Interviewer: How does a small helical binder grip a surface where greasy patches lie among charged side chains? That is the problem posed by this target, a 14-3-3 domain-containing protein from Trapa. The binder is a 72-residue minibinder.

Target sequence: MVEAMKSVAKLNFELTVEERNLLSVGFKNVVGARRASWRILSSIEPKEESRGNKINAMRIKEYRQKVESELSNICGDIVSVLDGHLIPSATAGESRIFLL

Starting binder: SMLEDMFDYYFKQQDIIDKLKEKIDELEDELEEDPDDEEKKARLRFLKKILKLISDNSYSAFIEIYEFIRNN

In silico complex, binder last:
């Protein structure tokens, strides 16, 4: 085992408390902003449909679906970054956006 | 109030971005004094990845939703 890859992985270190907080809050904000947008779009779509504004309802649905795709991609990127730092994939639970 | 929540996320995120940039600047300054510090190099690379992920995903989605609501 002459390659220092295992040693380099051990040198990919524990973050300080402040750094972990910045990452946690930063990720929550990125996901939270999209979840808030998703809730707004999901709330207004049926209102537009009941008003007979089918074109608006369709555009809102398309935008909501775009937000859903962004959430999926962002959560995957977050998990990928955390796994590359050897952090357990316990954060995979945050990808439950479609279940909530 | 849902719109207030969206604005709150946007401004809170700008604060996080600024703090990440400050941490990165501090590490870069420290590495000028000790360029062979492998722990700080690894930490710097990781924080830069985080900053890029957060920065790339924070701005446009919020603004797009706000503009959509105002235009419809």
């Amino acid at each position: 085992m002459v390659e220092a890859m295992k040693s380099v992985a051990k040198l990919n270190f524990e973050l300080t408390v402040e750094e972990r907080n910045l990452l946690s809050v930063g990720f929550k904000n990125v996901v939270g902003a999209r979840r808030a947008s998703w809730r707004i779009l999901s709330s207004i779509e049926p209102k537009e449909e009941s008003r007979g504004n089918k074109i608006n309802a369709m555009r809102i649905k398309e935008y909501r679906q775009k937000v859903e795709s962004e959430l999926s991609n962002i959560c995957g990127d977050i998990v990928s970054v955390l796994d590359g730092h050897l952090i357990p994939s316990a954060t995979a639970g945050e990808s439950r956006i479609f279940l909530l | 109030s849902m719109l207030e929540d969206m604005f709150d996320y946007y401004f809170k995120q700008q604060d996080i971005i600024d703090k990440l940039k400050e941490k990165i600047d501090e590490l870069e300054d420290e590495l000028e004094e000790d360029p062979d510090d492998e722990e700080k190099k690894a930490r710097l690379r990781f924080l830069k990845k985080i900053l890029k992920l957060i920065s790339d995903n924070s701005y446009s989605a919020f603004i797009e939703i706000y503009e959509f609501i105002r235009n419809n």

Designer: Every structure and outcome here is a model's prediction, plausible but unverified by measurement. Each mutant is compared with the reference, the best design so far.

Interviewer: I'd welcome your opinion on whether R43G pushes affinity up or down.

Designer: Down, and far down, in the prediction. The binder's Arg43, in its second helix, forms a salt bridge with target Glu19, and the mutant has no reliable bound structure. Glycine removes that bridge but also tends to loosen helices, so the charge need not be the cause. The starting design remains the reference.

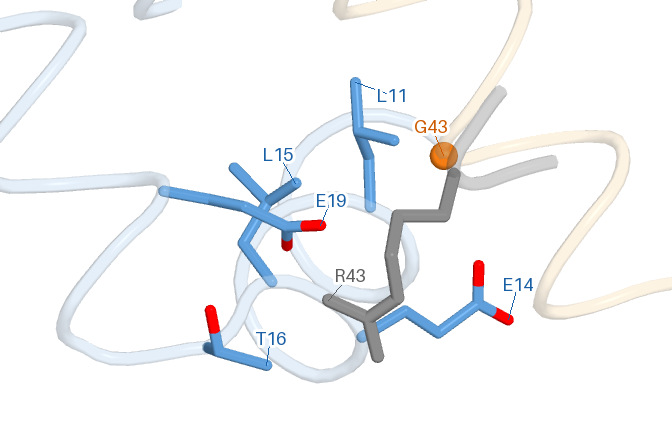
R43G near target Leu15 and Glu19, with the old side chain in gray, the new in orange and target residues in blue. Dashes in these pictures mark polar contacts in a single prediction; some don't hold up in repeat predictions, and the text doesn't count them.

Interviewer: Does Y9W with E64A reduce affinity?

Designer: Yes, predicted affinity decreases, so neither is kept. Binder Tyr9 lies against target Asn29, Gly32 and Ala33, while binder Glu64 hydrogen-bonds to target Tyr63 and pairs with target Lys66. Tryptophan may be too bulky, and alanine cannot make those polar bonds, but the mutant's placement is too uncertain to separate these causes.

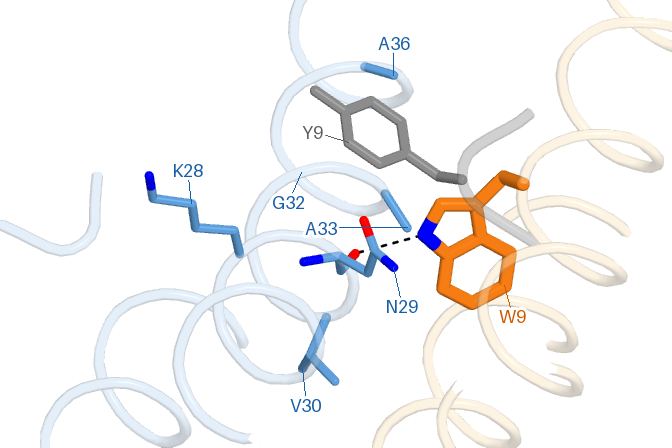
Y9W beside target Asn29, Gly32 and Ala33.

Interviewer: Is binding impaired by L47F?

Designer: Not at all; it's predicted to be enhanced. Binder Leu47 only grazes target Glu19, whereas phenylalanine rests on both Glu19 and Leu15, probably covering more nonpolar surface. Binder Lys23 also switches its salt bridge from target Glu18 to Glu19. This becomes the reference.

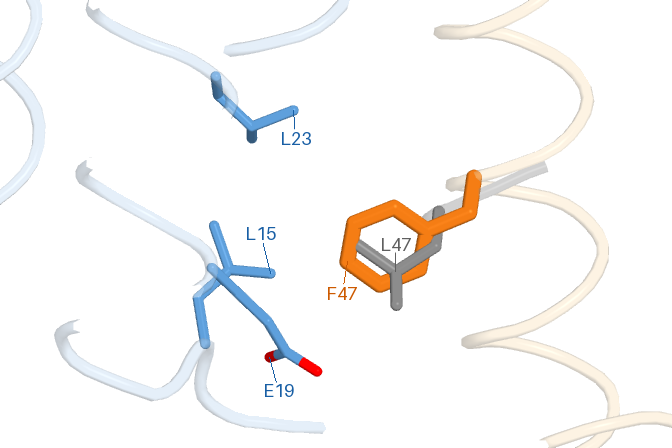
L47F with target Leu15, Glu19 and Leu23.

Interviewer: Describe the change in predicted affinity from I54F, A61P and I65T.

Designer: Predicted affinity rises, and all three carry forward. The binder's Phe54 lies on target Gly26 and Phe27, where isoleucine met Gly26 and Val30. Its Pro61 sits more closely on target Arg34, and its Thr65 adds a hydrogen bond to target Ser37. A ring suits the space beside a glycine, and a hydroxyl suits serine, though the credit is shared.

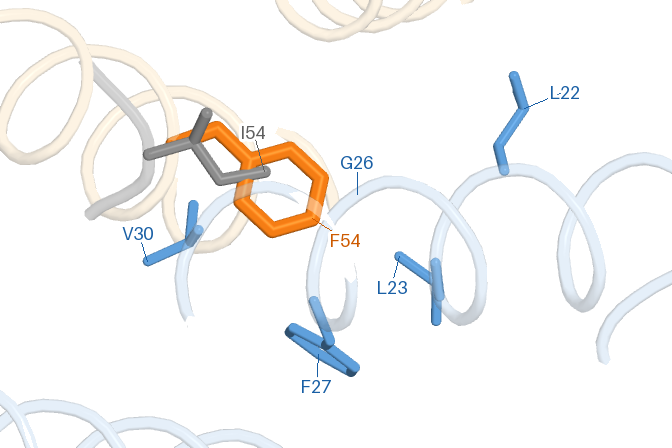
I54F with target Gly26, Phe27 and Val30.

Interviewer: Sort K12E with F46I and P61A: stronger binder, weaker binder, or no change.

Designer: Weaker binder, by prediction, so the reference stands. Binder Phe46 nestles among target Phe13, Leu15, Leu23, Val81, Leu82 and His85, but isoleucine reaches only Phe13 and His85. Binder Glu12 gains a hydrogen bond to target Asn29, while Ala61 loses a backbone bond to target Tyr63. I suspect the underfilled hydrophobic pocket matters most.

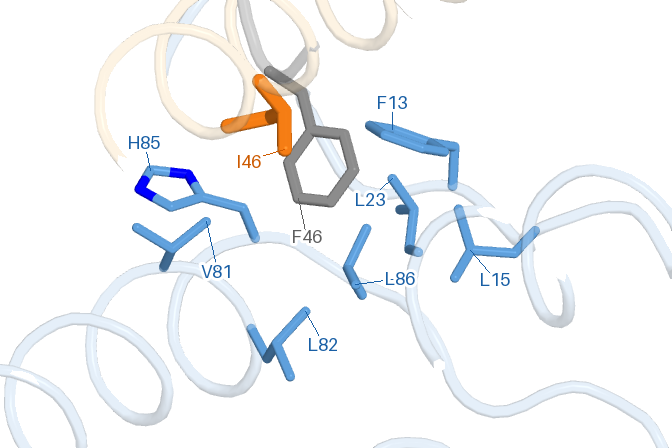
F46I among target Phe13, Leu15, Leu23, Val81, Leu82 and His85.

Interviewer: Predict the direction in which E39D, F47P, K49R and P61A together shift affinity.

Designer: Downward; affinity likely drops sharply, and the set is discarded. Binder positions 39 and 47 let go of target Phe13 and Glu19 respectively, and position 61 leaves target Arg34. Binder Arg49 does settle on target Val81. Proline in mid-helix removes a backbone hydrogen-bond donor, so Pro47 may distort this stretch, although it isn't tested alone.

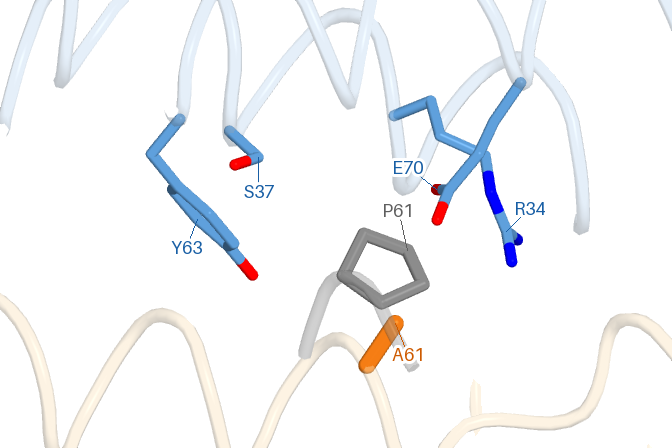
P61A near target Arg34 and Tyr63.

Interviewer: Would you expect M2A with L53F to push affinity up or down?

Designer: Up, in the model, making a new reference. Binder Leu53 touches target Asp77 and Ile78; phenylalanine keeps those and extends to Phe27 and Val81, apparently filling a broad hydrophobic patch. Binder Ala2 retains contact with target Ile40, and nearby Asp5 gains a salt bridge to target Arg39, so either substitution could contribute.

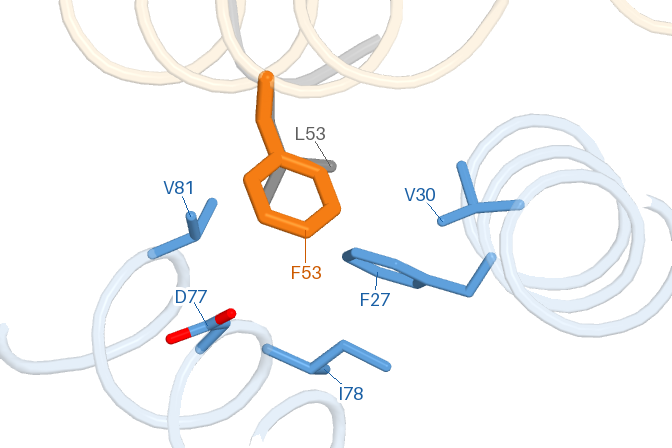
L53F with target Phe27, Asp77, Ile78 and Val81.

Interviewer: Do D5E and E39R reduce affinity?

Designer: No, predicted affinity seems steady, and the reference is unchanged. Binder Glu5 preserves the bridge to target Arg39 and adds contact with Ala36. Binder Arg39 merely brushes target Phe13, on which glutamate rested. These small changes may cancel, or may matter little.

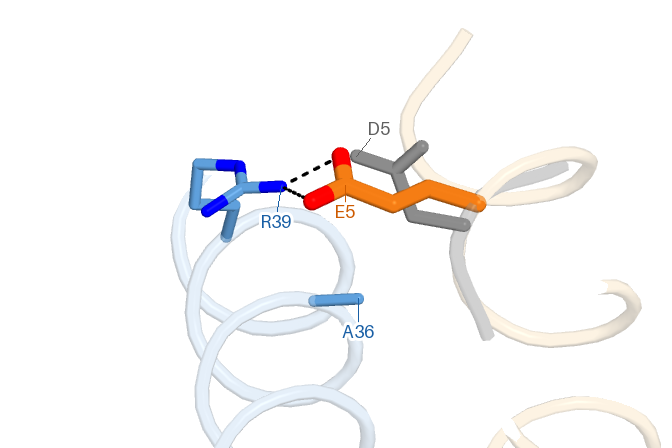
D5E beside target Ala36 and Arg39.

Interviewer: Is binding impaired by M6L, Y9L, I69V and N72Q?

Designer: No, it's predicted to improve, and all four join the reference. Binder Leu6 trades target Ser37 for Ala33 and Ala36 while keeping Ile40. Binder Leu9 stays on target Asn29 and Gly32 but gives up Ala33. At the binder's far end, Val69 eases off target Ile40, and position 72 moves from target Glu48 to Ile44. The leucines may fit this flat, alanine-rich face better, but their effect isn't isolated.

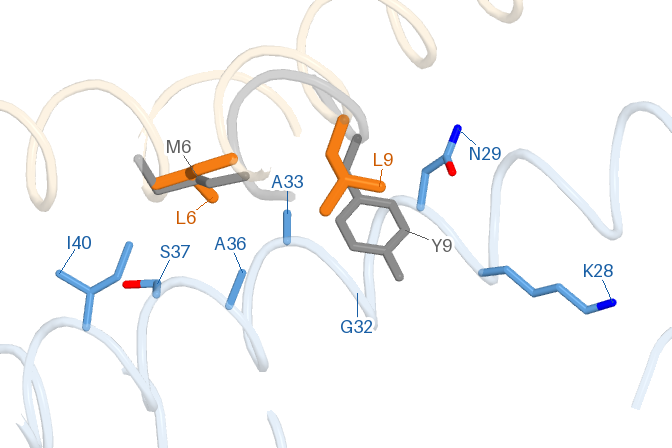
Y9L and M6L along target Asn29, Gly32, Ala33, Ala36 and Ile40.

Interviewer: What change in predicted affinity follows L3A with S60G?

Designer: It holds steady, so neither is adopted. Binder position 3 only skims target Ile40 with either side chain. Position 60 loses its backbone hydrogen bond to target Tyr63, while binder Gln72 gains bonds to target Glu48 and Arg51, perhaps compensating.

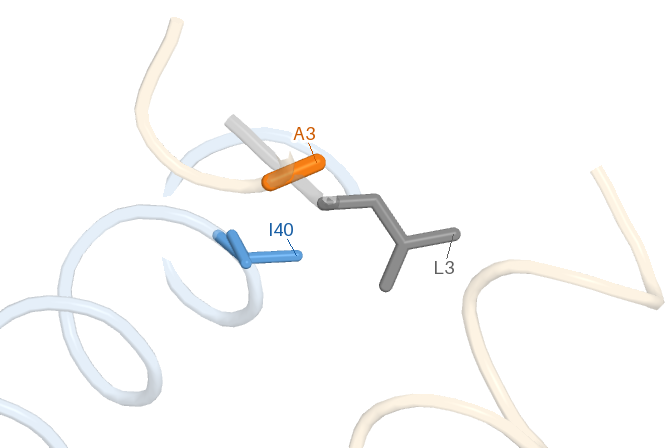
L3A near target Ile40.

Interviewer: Stronger, weaker or no change: where do E39S, A42K, F47L and F53A together belong?

Designer: Weaker, as modelled, and none is kept. Binder Ala53 abandons the patch around target Phe27, Val30, Ile78 and Val81, touching only the target's Met1. Binder Leu47 loses target Leu15, Ser39 has no lasting contact, and Lys42 stays on target Phe13. Stripping the ring from position 53 seems the likeliest cost.

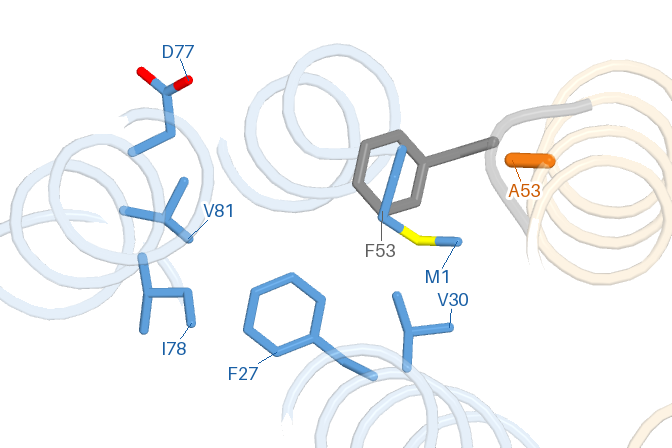
F53A with target Met1, Phe27, Val30, Ile78 and Val81.

Interviewer: Which way do R45K, F68L and Q72N shift affinity?

Designer: Neither direction; affinity is likely unchanged, and the reference stays. Binder Leu68 reaches the same target residues as phenylalanine: Leu41, Arg59, Ile60 and Tyr63. Binder position 45 loses a faint contact with target Lys10, and position 72 leaves target Ile44, suggesting both are peripheral.

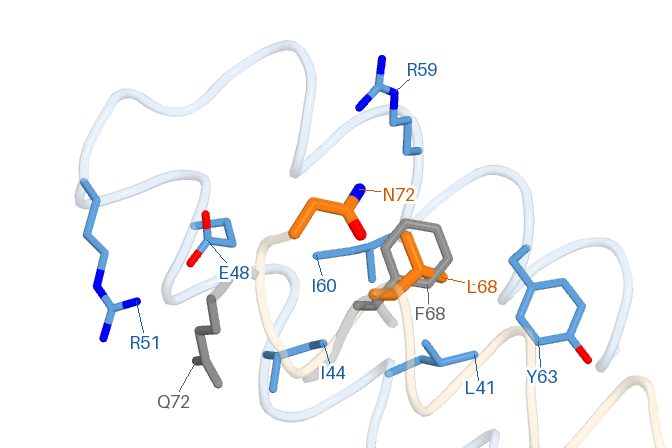
F68L and Q72N near target Leu41, Ile44, Arg59, Ile60 and Tyr63.

Interviewer: What's your opinion of R43N with F68L, up or down?

Designer: Neither, the prediction suggests, so the reference holds. Binder Leu68 again preserves its contacts. Binder Asn43, however, gives up target Phe13, the hydrogen bond to Glu14's backbone and the salt bridge to Glu19. That bridge therefore looks dispensable here. The earlier glycine result may reflect backbone flexibility, or a starting interface with less support elsewhere.

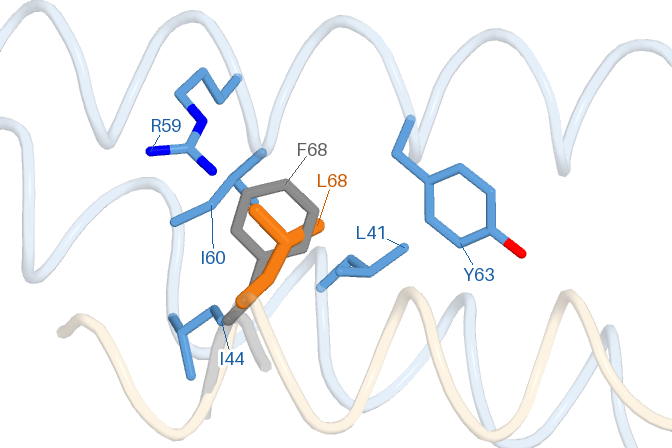
F68L among target Leu41, Arg59, Ile60 and Tyr63.

Interviewer: Does the combination of Q13K, E39D and F46H reduce affinity?

Designer: Yes, predicted affinity decreases greatly, and it is set aside. In the reference, binder Gln13 hydrogen-bonds to target Asn29 and the backbone of Gly26, Phe46 fills its pocket, and Glu39 hardly engages. Lysine lacks glutamine's amide, and histidine is more polar than phenylalanine. Both could hurt, but with no dependable bound structure that remains an inference.

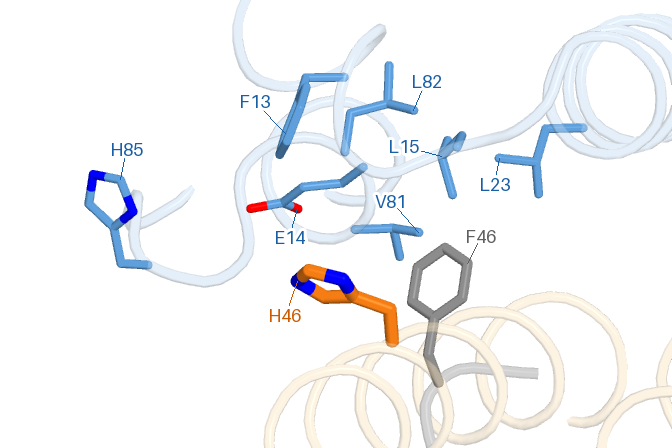
F46H among target Phe13, Leu15, Leu23, Leu82 and His85.

Interviewer: Is binding impaired by F47L with N57S?

Designer: No, it's predicted to be preserved, and the reference is retained. Binder Leu47 only brushes target Leu15, Glu19 and Leu23. Binder Ser57 loses asparagine's side-chain hydrogen bond to target Arg34, but keeps the backbone bond and contact with Val30. Phe47's earlier advantage may thus depend on its surroundings, or serine may offset its loss.

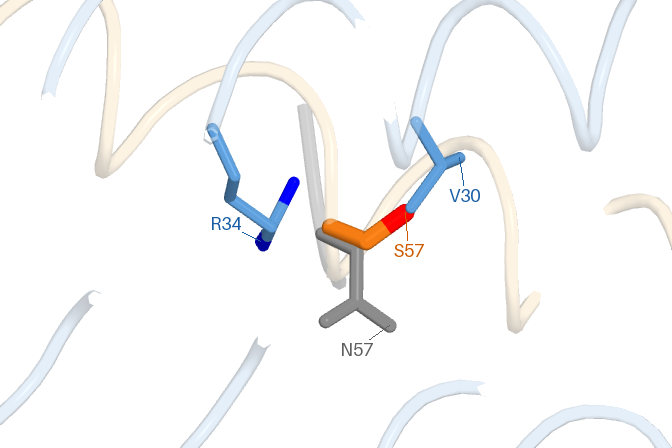
N57S beside target Val30 and Arg34.

Interviewer: Describe the change in predicted affinity from E38F.

Designer: Predicted affinity holds steady, and the substitution isn't kept. Neither glutamate nor phenylalanine at binder position 38 makes lasting contact with the target, so the ring presumably has nothing to cover.

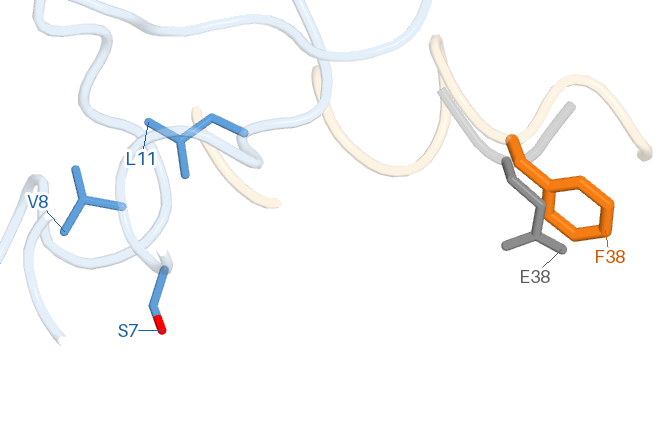
E38F with target Ser7, Val8 and Leu11.

Interviewer: Which design is best overall?

Designer: The one carrying M2A, M6L, Y9L, L47F, L53F, I54F, A61P, I65T, I69V and N72Q. It is predicted to bind far better than the start, with a confidently modelled interface.

Final binder: SALEDLFDLYFKQQDIIDKLKEKIDELEDELEEDPDDEEKKARLRFFKKILKFFSDNSYSPFIETYEFVRNQ

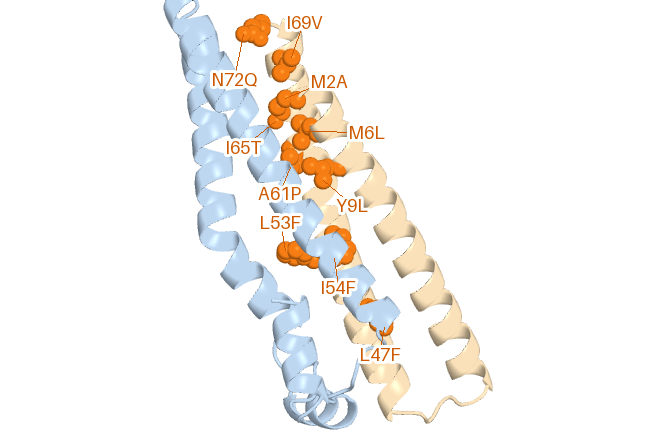
The final complex, with the target pale blue, the binder pale orange and side chains that differ from the start as orange spheres.

Interviewer: So what does this target want from a binder?

Designer: The predictions favor an aromatic face on the binder's second helix: Phe46 in the pocket around target Leu15, Leu23 and Leu82, Phe53 across target Phe27, Ile78 and Val81, and Phe54 over target Gly26. Phe47 helps less consistently, and leucine can serve at 68. On the first helix, they favor leucines at 6 and 9 against the target's small residues. Polar support comes from binder Gln13 and Thr65, matched to target Asn29 and Ser37, with Pro61 resting on target Arg34.

They disfavor glycine at binder position 43 and, less certainly because these come in combinations, proline at 47, tryptophan at 9, lysine at 13, a smaller or more polar residue at 46, and alanine at 53. Added bulk is favored where it can reach a nonpolar patch on the target.